# An antibody Fv against a putative GTP cyclohydrolase 1 type 2 from Chloroflexota

Target sequence: MQNFTDVKLEIFVPQDHALTIRDELAKIGVGVIGNYDHCVALTQVTGYFRPTEGANPFEGKVGEISVVIEYKLEVNCKRELVNEALKTIRKFHPYEEPLINIFPLVNHLFEK

Starting Fv: VH: QVQLQESGPGLVKPSETLSLTCTVSGFLSSWQYLHWVRQAPGKGLEWLGVIDDDGDPNYNTPFTSRLTISVDTSKNQFSLKLSSVTAADTAVYYCARETNLAFQHWGQGTLVTVSS VL: EIVLTQSPDFQSVTPKEKVTITCRASQSVPLYLHWYQQKPDQSPKLLIKHAKKLQSGIPSRFSGSGSGTDFTLTINSLEAEDAATYYCQQAYSDPLTFGQGTKLEIK

Modelled complex:
């Protein structure tokens, strides 16, 4: 188990919602690097998924594999803000079950 | 498949407390926001408040002194209490489940009449 | 509080015609504007979420457009069963608010 103070959040989101999520995360202090805020990276990706019975999908149709163009939004986040960030992302995300990956950062172990 | 059903008294006397229960059935995700919305006869929709699955309510400003929304997750029920009612509180009361900021599922509504 | 103003308040329409309902927000609500249909003595039904996403089970004659402050619901060949009151609703900022409604009737 590693000690960490920061994480990288990786959020898969439609293009039209990505910048709103960036802005709402910035309101709670997520995405700050030194004297810069709203710090995110966006990478265009091709997403594949199949909604199953019981789903209420924003994209796609139940029982069919969907192919969508979406974005991977990456942002640094203080550990203490992660739960609030997850609530914020889920609030403004159009997907019922958004993919949000949380990666501990170990940069502090290699500073001099 | 998510279904919501409001229940409670249809008649409440002025100055008393209106008390309603919403029972939720069907599949529920771990991120759930449950809302109350009302509609006076012949009028538009008015948002009353929300409660999240942590039990943290947020109320529309005019109702903050009179409104209590609560949840019993073990029974999949949440409730509304509105104190000190007047005739202006006569309305159809709906519970609604939010999915991605939209009210995807609505109860059938229950009319509450405030009258002597 | 974000005020939503719909236009028109009321419209009497002939079947097969195109109907356009607008919703203007007093402040930007990016894409967080939804449309509901409510028939007499029924609960509202979600038609369109996030400005333009047609919900499952809603006929394709319904469409939505817009972002920010100006939004439109379009019915591209009115059917008799579309007679109802239509509401826009913003979910960007608390308190959540609804437009005043647009009542459509059949001529």
């Amino acid at each position: 188990m590693q000690n960490f103070t920061d994480v990288k959040l990786e959020i898969f989101v439609p293009q039209d919602h990505a910048l709103t999520i960036r802005d709402e995360l910035a309101k709670i202090g997520v995405g700050v690097i030194g004297n810069y805020d709203h710090c995110v990276a966006l990478t265009q990706v091709t997403g594949y998924f199949r909604p199953t019975e019981g789903a209420n999908p924003f994209e796609g149709k139940v029982g069919e594999i969907s192919v969508v163009i979406e974005y991977k939004l990456e942002v640094n986040c203080k550990r203490e803000l992660v739960n609030e960030a997850l609530k914020t992302i889920r609030k403004f995300h159009p997907y019922e079950e958004p993919l949000i990956n949380i990666f501990p950062l170990v940069n502090h172990l290699f500073e001099k | 498949q998510v279904q919501l059903q409001e229940s409670g008294p249809g008649l409440v006397k002025p100055s008393e407390t209106l008390s309603l229960t919403c029972t939720v059935s069907g599949f529920l995700s771990s991120w759930q926001y449950l809302h109350w919305v009302r509609q006076a006869p012949g009028k538009g929709l008015e948002w009353l408040g929300v409660i999240d699955d942590d039990g943290d309510p947020n109320y529309n400003t005019p109702f903050t002194s009179r409104l209590t929304i609560s949840v019993d997750t073990s029974k999949n029920q949440f409730s509304l209490k509105l104190s000190s009612v007047t005739a202006a509180d006569t309305a159809v009361y709906y519970c609604a489940r939010e999915t991605n900021l939209a009210f995807q599922h609505w109860g059938q509504g229950t009319l509450v009449t405030v009258s002597s | 509080e974000i005020v939503l103003t719909q236009s028109p308040d009321f419209q009497s329409v002939t079947p097969k015609e195109k109907v356009t309902i607008t919703c203007r927000a007093s402040q930007s609500v990016p894409l967080y504007l939804h449309w509901y249909q409510q028939k007499p003595d029924q609960s509202p039904k979600l038609l369109i979420k996030h400005a333009k996403k047609l919900q499952s089970g809603i006929p394709s004659r319904f469409s939505g457009s817009g972002s920010g402050t100006d939004f439109t619901l379009t019915i591209n060949s009115l059917e008799a069963e579309d007679a109802a009151t239509y509401y826009c609703q913003q979910a960007y900022s608390d308190p959540l608010t609804f437009g005043q409604g647009t009542k459509l009737e059949i001529k």

The site comprised a helix bearing Thr20 and Glu24, another bearing Lys87 to Phe92, and loops at Asp16–His17, Asn56–Glu59 and His93–Glu96. Binder residues carry H: (heavy) or L: (light), target residues have no prefix, and numbering is sequential along each chain. All structures and binding changes were computed, not measured.

## The heavy-chain loops

Round 1 changed H:tryptophan 31 to tyrosine and H:threonine 99 to lysine, and was predicted to leave binding about the same. H:Tyr31 still lay against Arg90 and added a hydrogen bond to it, while H:Lys99 rested on Glu96 as the threonine had. The starting design remained the incumbent.

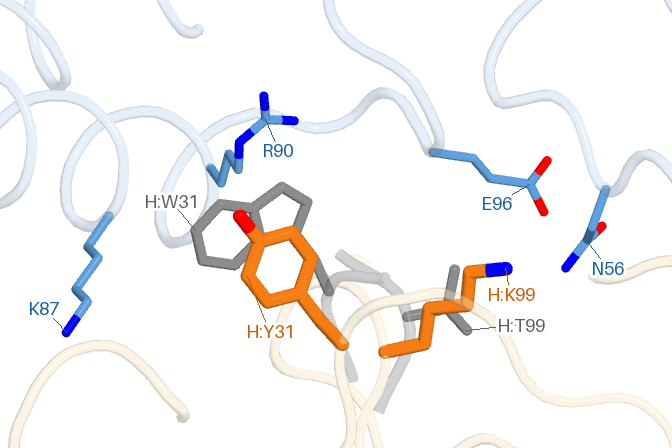
H:tryptophan 31 to tyrosine and H:threonine 99 to lysine (old gray, new orange), with target Arg90 and Glu96 in blue. Dashes in these pictures mark polar contacts in a single prediction; some don't hold up in repeat predictions, and the text doesn't count them.

In round 2, under H:asparagine 100 to leucine, H:leucine 101 to isoleucine and L:proline 30 to glutamine, the modelled interface became far weaker. The variant could not be placed reliably. H:Asn100 had hydrogen-bonded to the backbone of His93, Tyr95 and Glu96, which a leucine side chain cannot do, a plausible contributor.

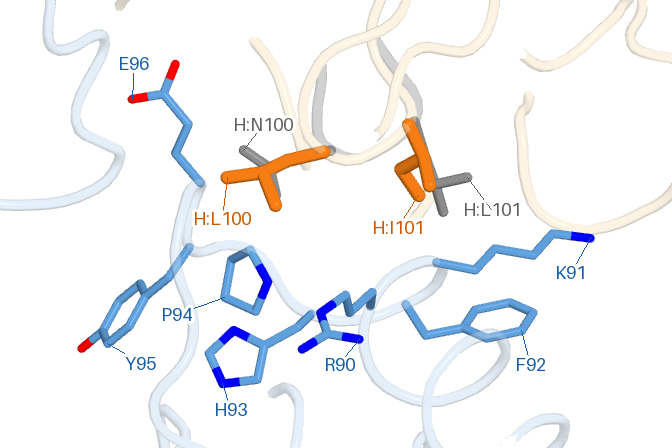
H:asparagine 100 to leucine and H:leucine 101 to isoleucine, overlaid on the earlier pose beside Arg90–Glu96.

## The Asp16 edge and the two helices

Round 3 introduced H:serine 30 to glutamate and L:leucine 31 to serine, and predicted affinity improved. L:Leu31 had leaned on Asp16 and His17, whereas serine hydrogen-bonded to Asp16, probably suiting a carboxylate better. H:Glu30 made no lasting contact. The pose shifted, bonding H:Asn100 to the Arg90 backbone and parting L:Tyr92 from Glu24. Both substitutions were kept.

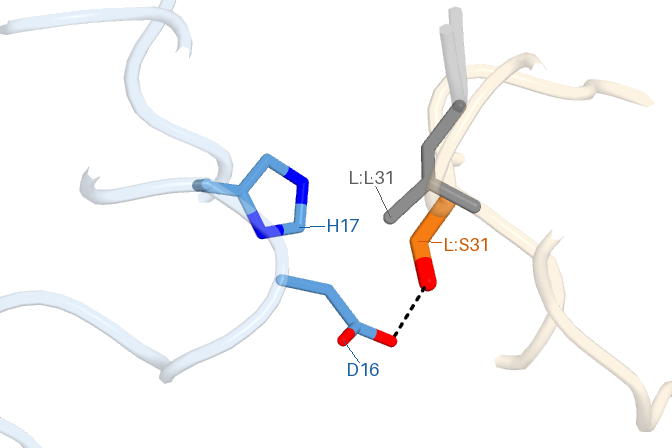
L:leucine 31 to serine, with Asp16 and His17.

In round 4, H:tyrosine 33 to phenylalanine and L:alanine 91 to asparagine made predicted binding far inferior to the incumbent's. H:Phe33 lost the tyrosine's packing against Lys91, and L:Asn91 found no steady partner. The hydrogen bonds just gained to Asp16 and Arg90 also disappeared.

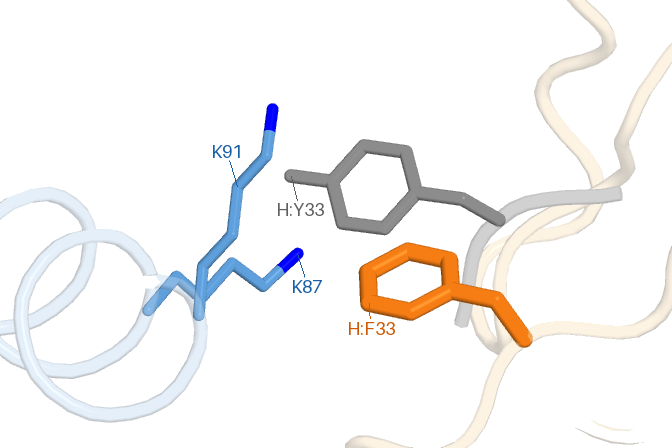
H:tyrosine 33 to phenylalanine, with Lys87 and Lys91.

The round 5 variant, with L:glutamine 55 to glutamate, L:alanine 91 to asparagine and L:tyrosine 92 to arginine, was predicted to bind tighter and became the incumbent. L:Arg92 stayed against Thr20 and added a salt bridge to Glu24, which may have outweighed repulsion from nearby Lys27. L:Asn91 only grazed F92's ring or backbone, and L:Glu55 had no stable contact. The pose moved again, bringing H:Thr99 and H:Asn100 to Asn56 but breaking the bridge from H:Asp54 to Lys87.

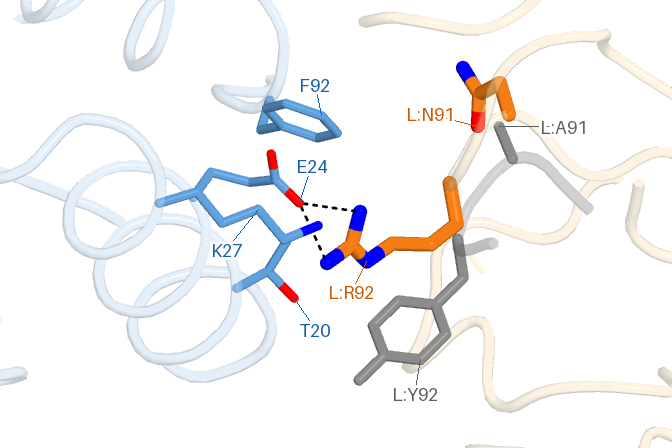
L:tyrosine 92 to arginine and L:alanine 91 to asparagine, with Thr20, Glu24, Lys27 and Phe92.

## The periphery and the lysine pair

Round 6 combined H:aspartate 53 to leucine, H:proline 57 to threonine, H:glutamine 104 to alanine and L:leucine 96 to histidine. Computed affinity improved, and all were carried forward. None of the new residues steadily touched the target, and H:Gln104 had merely brushed Asn56, so the effect was presumably indirect. Elsewhere, H:Trp31 gained packing against Leu86 and Lys87, and H:Asp54 recovered its salt bridge.

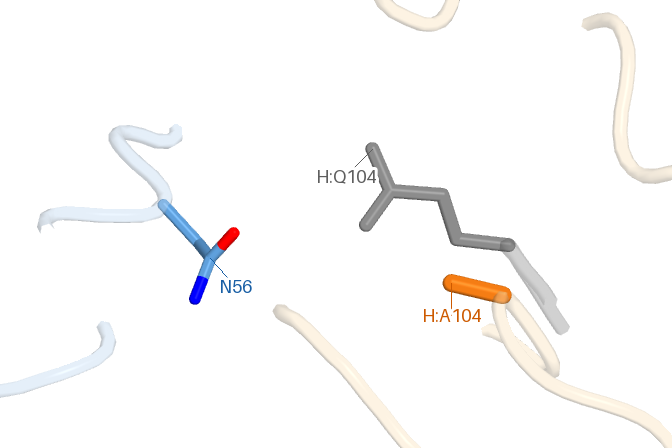
H:glutamine 104 to alanine, with Asn56.

Round 7 changed H:tyrosine 33 to phenylalanine, L:proline 30 to aspartate and L:aspartate 94 to isoleucine, and was predicted to leave a poorer binder. L:Ile94 forfeited a salt bridge to Lys91, and H:Phe33 lost faint contact with Lys87 and Lys91. A new hydrogen bond from L:Asp30 to Thr20 apparently did not compensate.

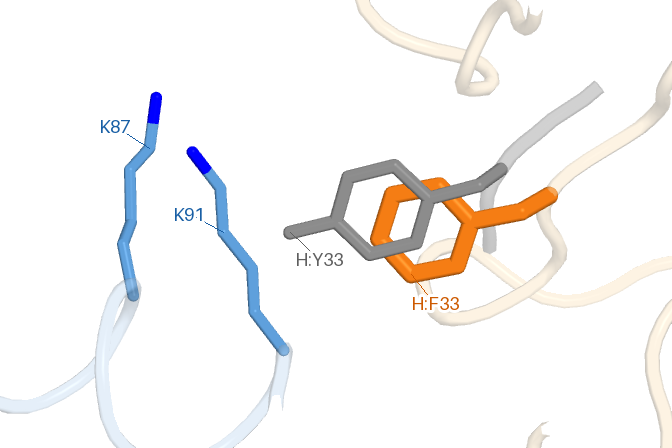
H:tyrosine 33 to phenylalanine, beside Lys87 and Lys91.

## Around Phe92 and Pro94

In round 8, under H:leucine 101 to aspartate, L:tyrosine 32 to tryptophan, L:histidine 50 to leucine and L:aspartate 94 to glycine, the modelled interface became far weaker. No trustworthy pose emerged. H:Leu101 had covered Phe92, His93 and Pro94, where burying a carboxylate would probably be costly, and L:His50 had hydrogen-bonded to His17. No single cause was isolated.

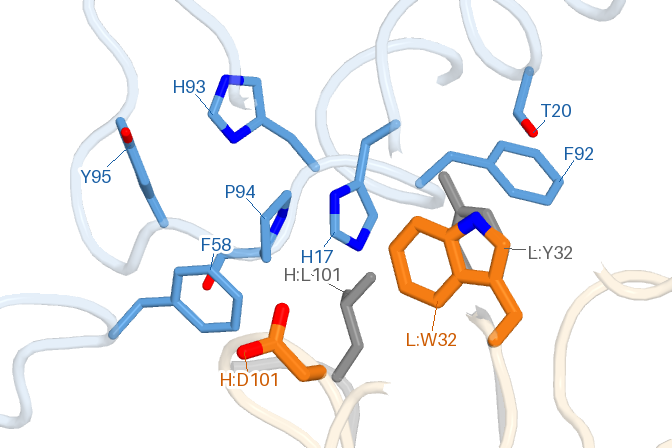
L:tyrosine 32 to tryptophan and H:leucine 101 to aspartate, overlaid on the earlier pose near His17, Phe92 and Pro94.

Round 9 introduced H:aspartate 56 to serine, L:tyrosine 32 to asparagine and L:lysine 53 to glutamine, and predicted affinity was severely compromised. L:Tyr32 had nestled against His17, Thr20 and Phe92 and bonded to the Phe92 backbone, while the smaller asparagine scarcely reached the target. H:Ser56 reduced a Lys87 salt bridge to a hydrogen bond, and L:Gln53 gave up the bridge to Glu59.

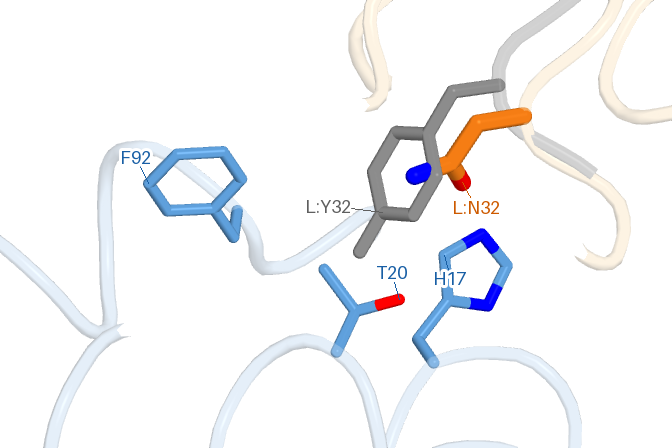
L:tyrosine 32 to asparagine, with His17, Thr20 and Phe92.

In round 10, H:aspartate 56 to glutamine, H:asparagine 100 to tryptophan and L:aspartate 94 to glutamate made expected binding far inferior. H:Trp100 traded backbone hydrogen bonds at Asn56 and Pro94 for packing against Tyr95 and Glu96, and its bulk may explain why H:Leu101 left His93 and Pro94. H:Gln56 lost Lys87, although L:Glu94 preserved the Lys91 bridge.

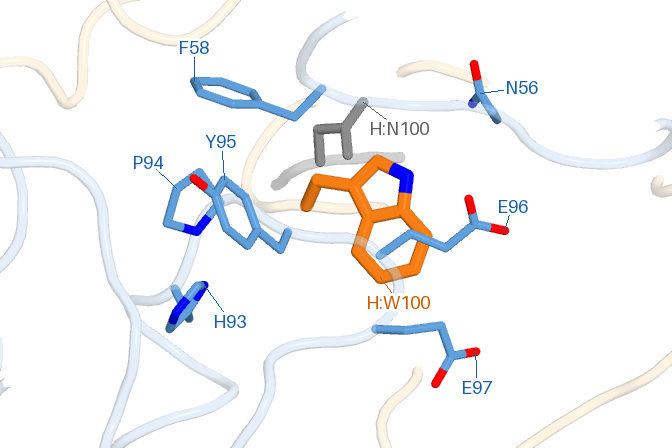
H:asparagine 100 to tryptophan, with Asn56, Phe58 and His93–Glu97.

## The light chain along Thr20 and Glu24

The round 11 variant, with L:serine 31 to leucine, L:tyrosine 32 to phenylalanine and L:arginine 92 to lysine, was predicted to bind more weakly than the incumbent. Local packing and the Glu24 bridge survived, but the hydrogen bonds to Asp16 and the Phe92 backbone went with the hydroxyls, suggesting that shape alone was insufficient. H:Trp31 and H:Asp52 also lost Lys87.

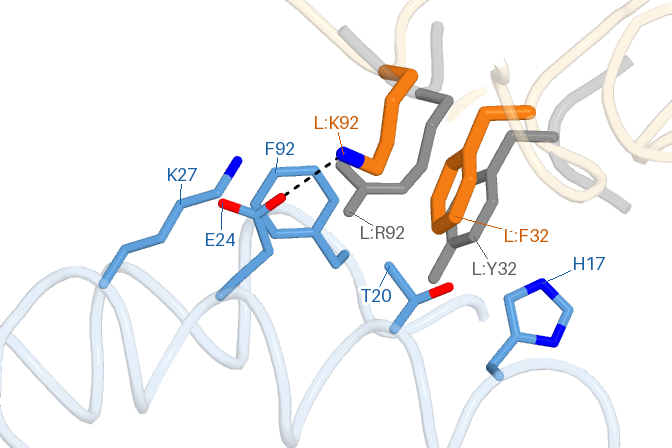
L:arginine 92 to lysine and L:tyrosine 32 to phenylalanine, with Thr20, Glu24 and Phe92.

Round 12 returned L:asparagine 91 to alanine and L:arginine 92 to tyrosine. Computed affinity worsened. Tyrosine kept Thr20 but could not pair ionically with Glu24, and H:Thr99 and H:Asn100 let go of Asn56. This supported the pair's contribution in round 5 without separating its members.

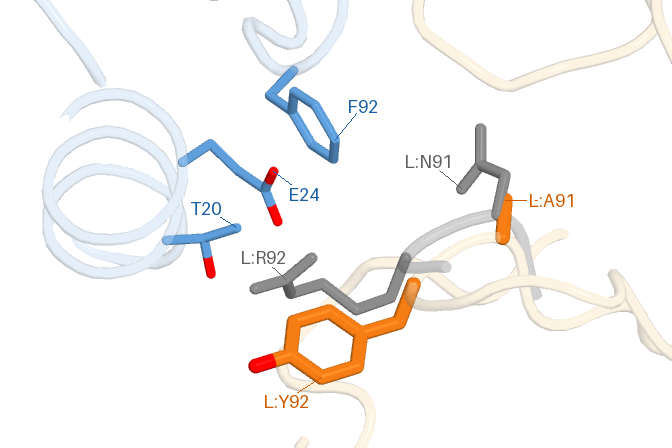
L:arginine 92 to tyrosine and L:asparagine 91 to alanine, with Thr20, Glu24 and Phe92.

## The stretch from Leu86 to Tyr95

Round 13 changed H:leucine 101 to tyrosine and L:tyrosine 32 to phenylalanine, and was predicted to leave a far poorer binder. Without a reliable pose, contacts could not explain the loss, though a ring may have been too large for the leucine's space.

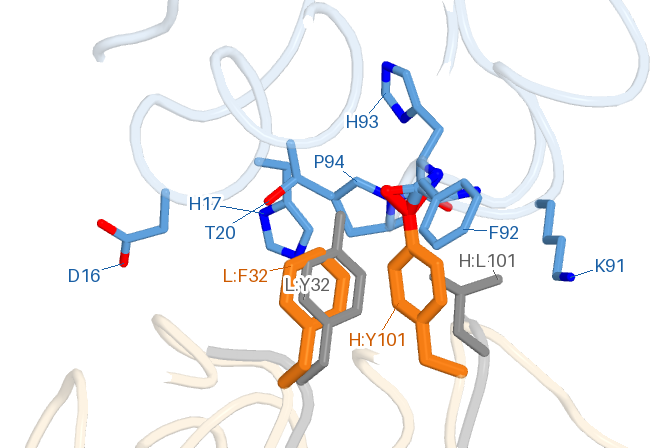
H:leucine 101 to tyrosine and L:tyrosine 32 to phenylalanine, with His17 and Lys91–Pro94.

In round 14, under H:asparagine 100 to glycine, H:leucine 101 to valine and L:tyrosine 32 to phenylalanine, the modelled interface became far weaker. H:Gly100 and L:Phe32 lost their predecessors' bonds to the target backbone, and the shorter H:Val101 reached only Phe92, probably leaving the centre underfilled.

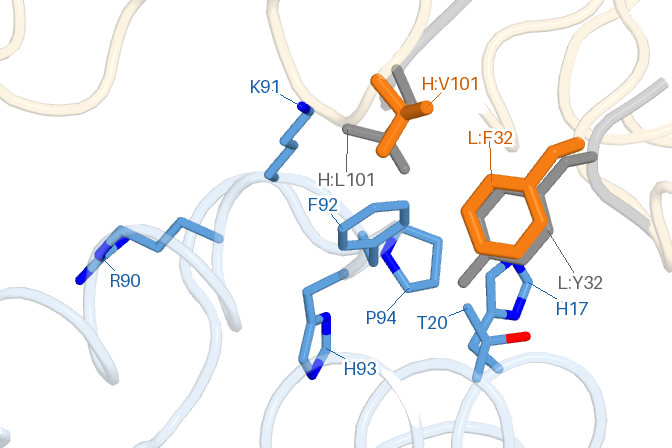
L:tyrosine 32 to phenylalanine and H:leucine 101 to valine, with His17 and Arg90–Pro94.

Round 15 introduced H:tryptophan 31 to tyrosine, H:tyrosine 33 to tryptophan, L:serine 31 to alanine and L:aspartate 94 to isoleucine, and predicted affinity fell. H:Tyr31 missed Leu86, L:Ala31 lost the Asp16 hydrogen bond, and L:Ile94 dropped the Lys91 bridge. H:Trp33 lay against Lys87 and Lys91, and H:Glu98 paired with Lys91, apparently without making up the difference.

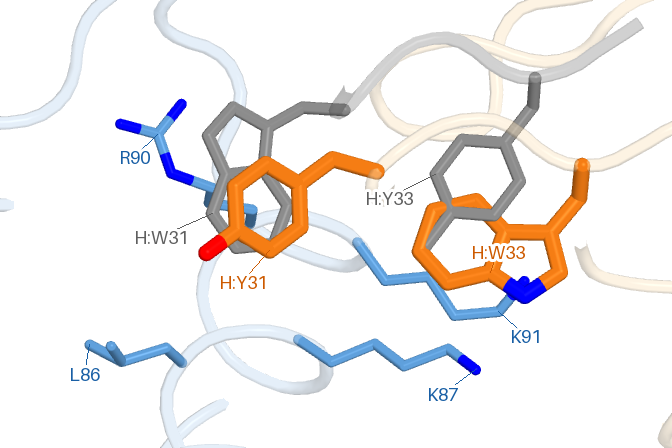
H:tryptophan 31 to tyrosine and H:tyrosine 33 to tryptophan, with Leu86, Lys87, Arg90 and Lys91.

## The whole interface

The best design carried the substitutions of rounds 3, 5 and 6. It was predicted to bind far better than the start, with moderate confidence in its interface.

Final Fv: VH: QVQLQESGPGLVKPSETLSLTCTVSGFLSEWQYLHWVRQAPGKGLEWLGVIDLDGDTNYNTPFTSRLTISVDTSKNQFSLKLSSVTAADTAVYYCARETNLAFAHWGQGTLVTVSS VL: EIVLTQSPDFQSVTPKEKVTITCRASQSVPSYLHWYQQKPDQSPKLLIKHAKKLESGIPSRFSGSGSGTDFTLTINSLEAEDAATYYCQQNRSDPHTFGQGTKLEIK

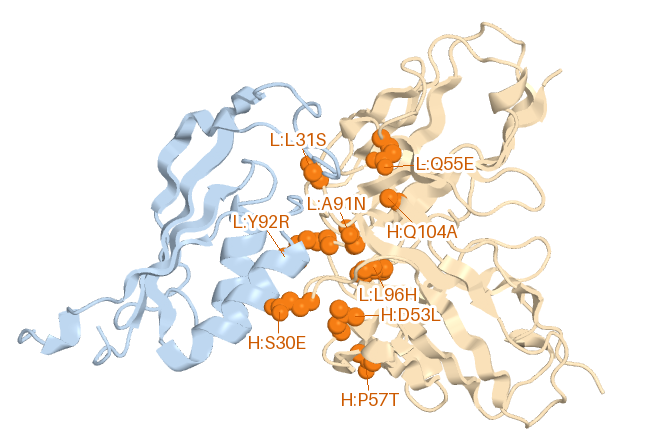
The final complex, with the target pale blue, the binder pale orange and changed side chains as orange spheres.

Because substitutions came in groups, preferences at single positions remain inferences. At the centre, the predictions favored a medium aliphatic side chain, H:Leu101, over Phe92–Pro94. Around it they favored hydrogen bonding: the H:Asn100 amide and L:Tyr32 hydroxyl to the target backbone, and L:His50 to His17.

At the rim, they favored a broad aromatic, H:Trp31, across Leu86, Lys87 and Arg90, and a small hydroxyl, L:Ser31, at Asp16. They also favored complementary charges: H:Asp52, H:Asp54 and H:Asp56 around Lys87, L:Asp94 at Lys91, L:Arg92 at Glu24, and L:Lys53 at Glu59. They disfavored variants that resized or charged the central residues, removed the hydroxyl of L:Tyr32 or H:Tyr33, or neutralized the rim's salt bridges.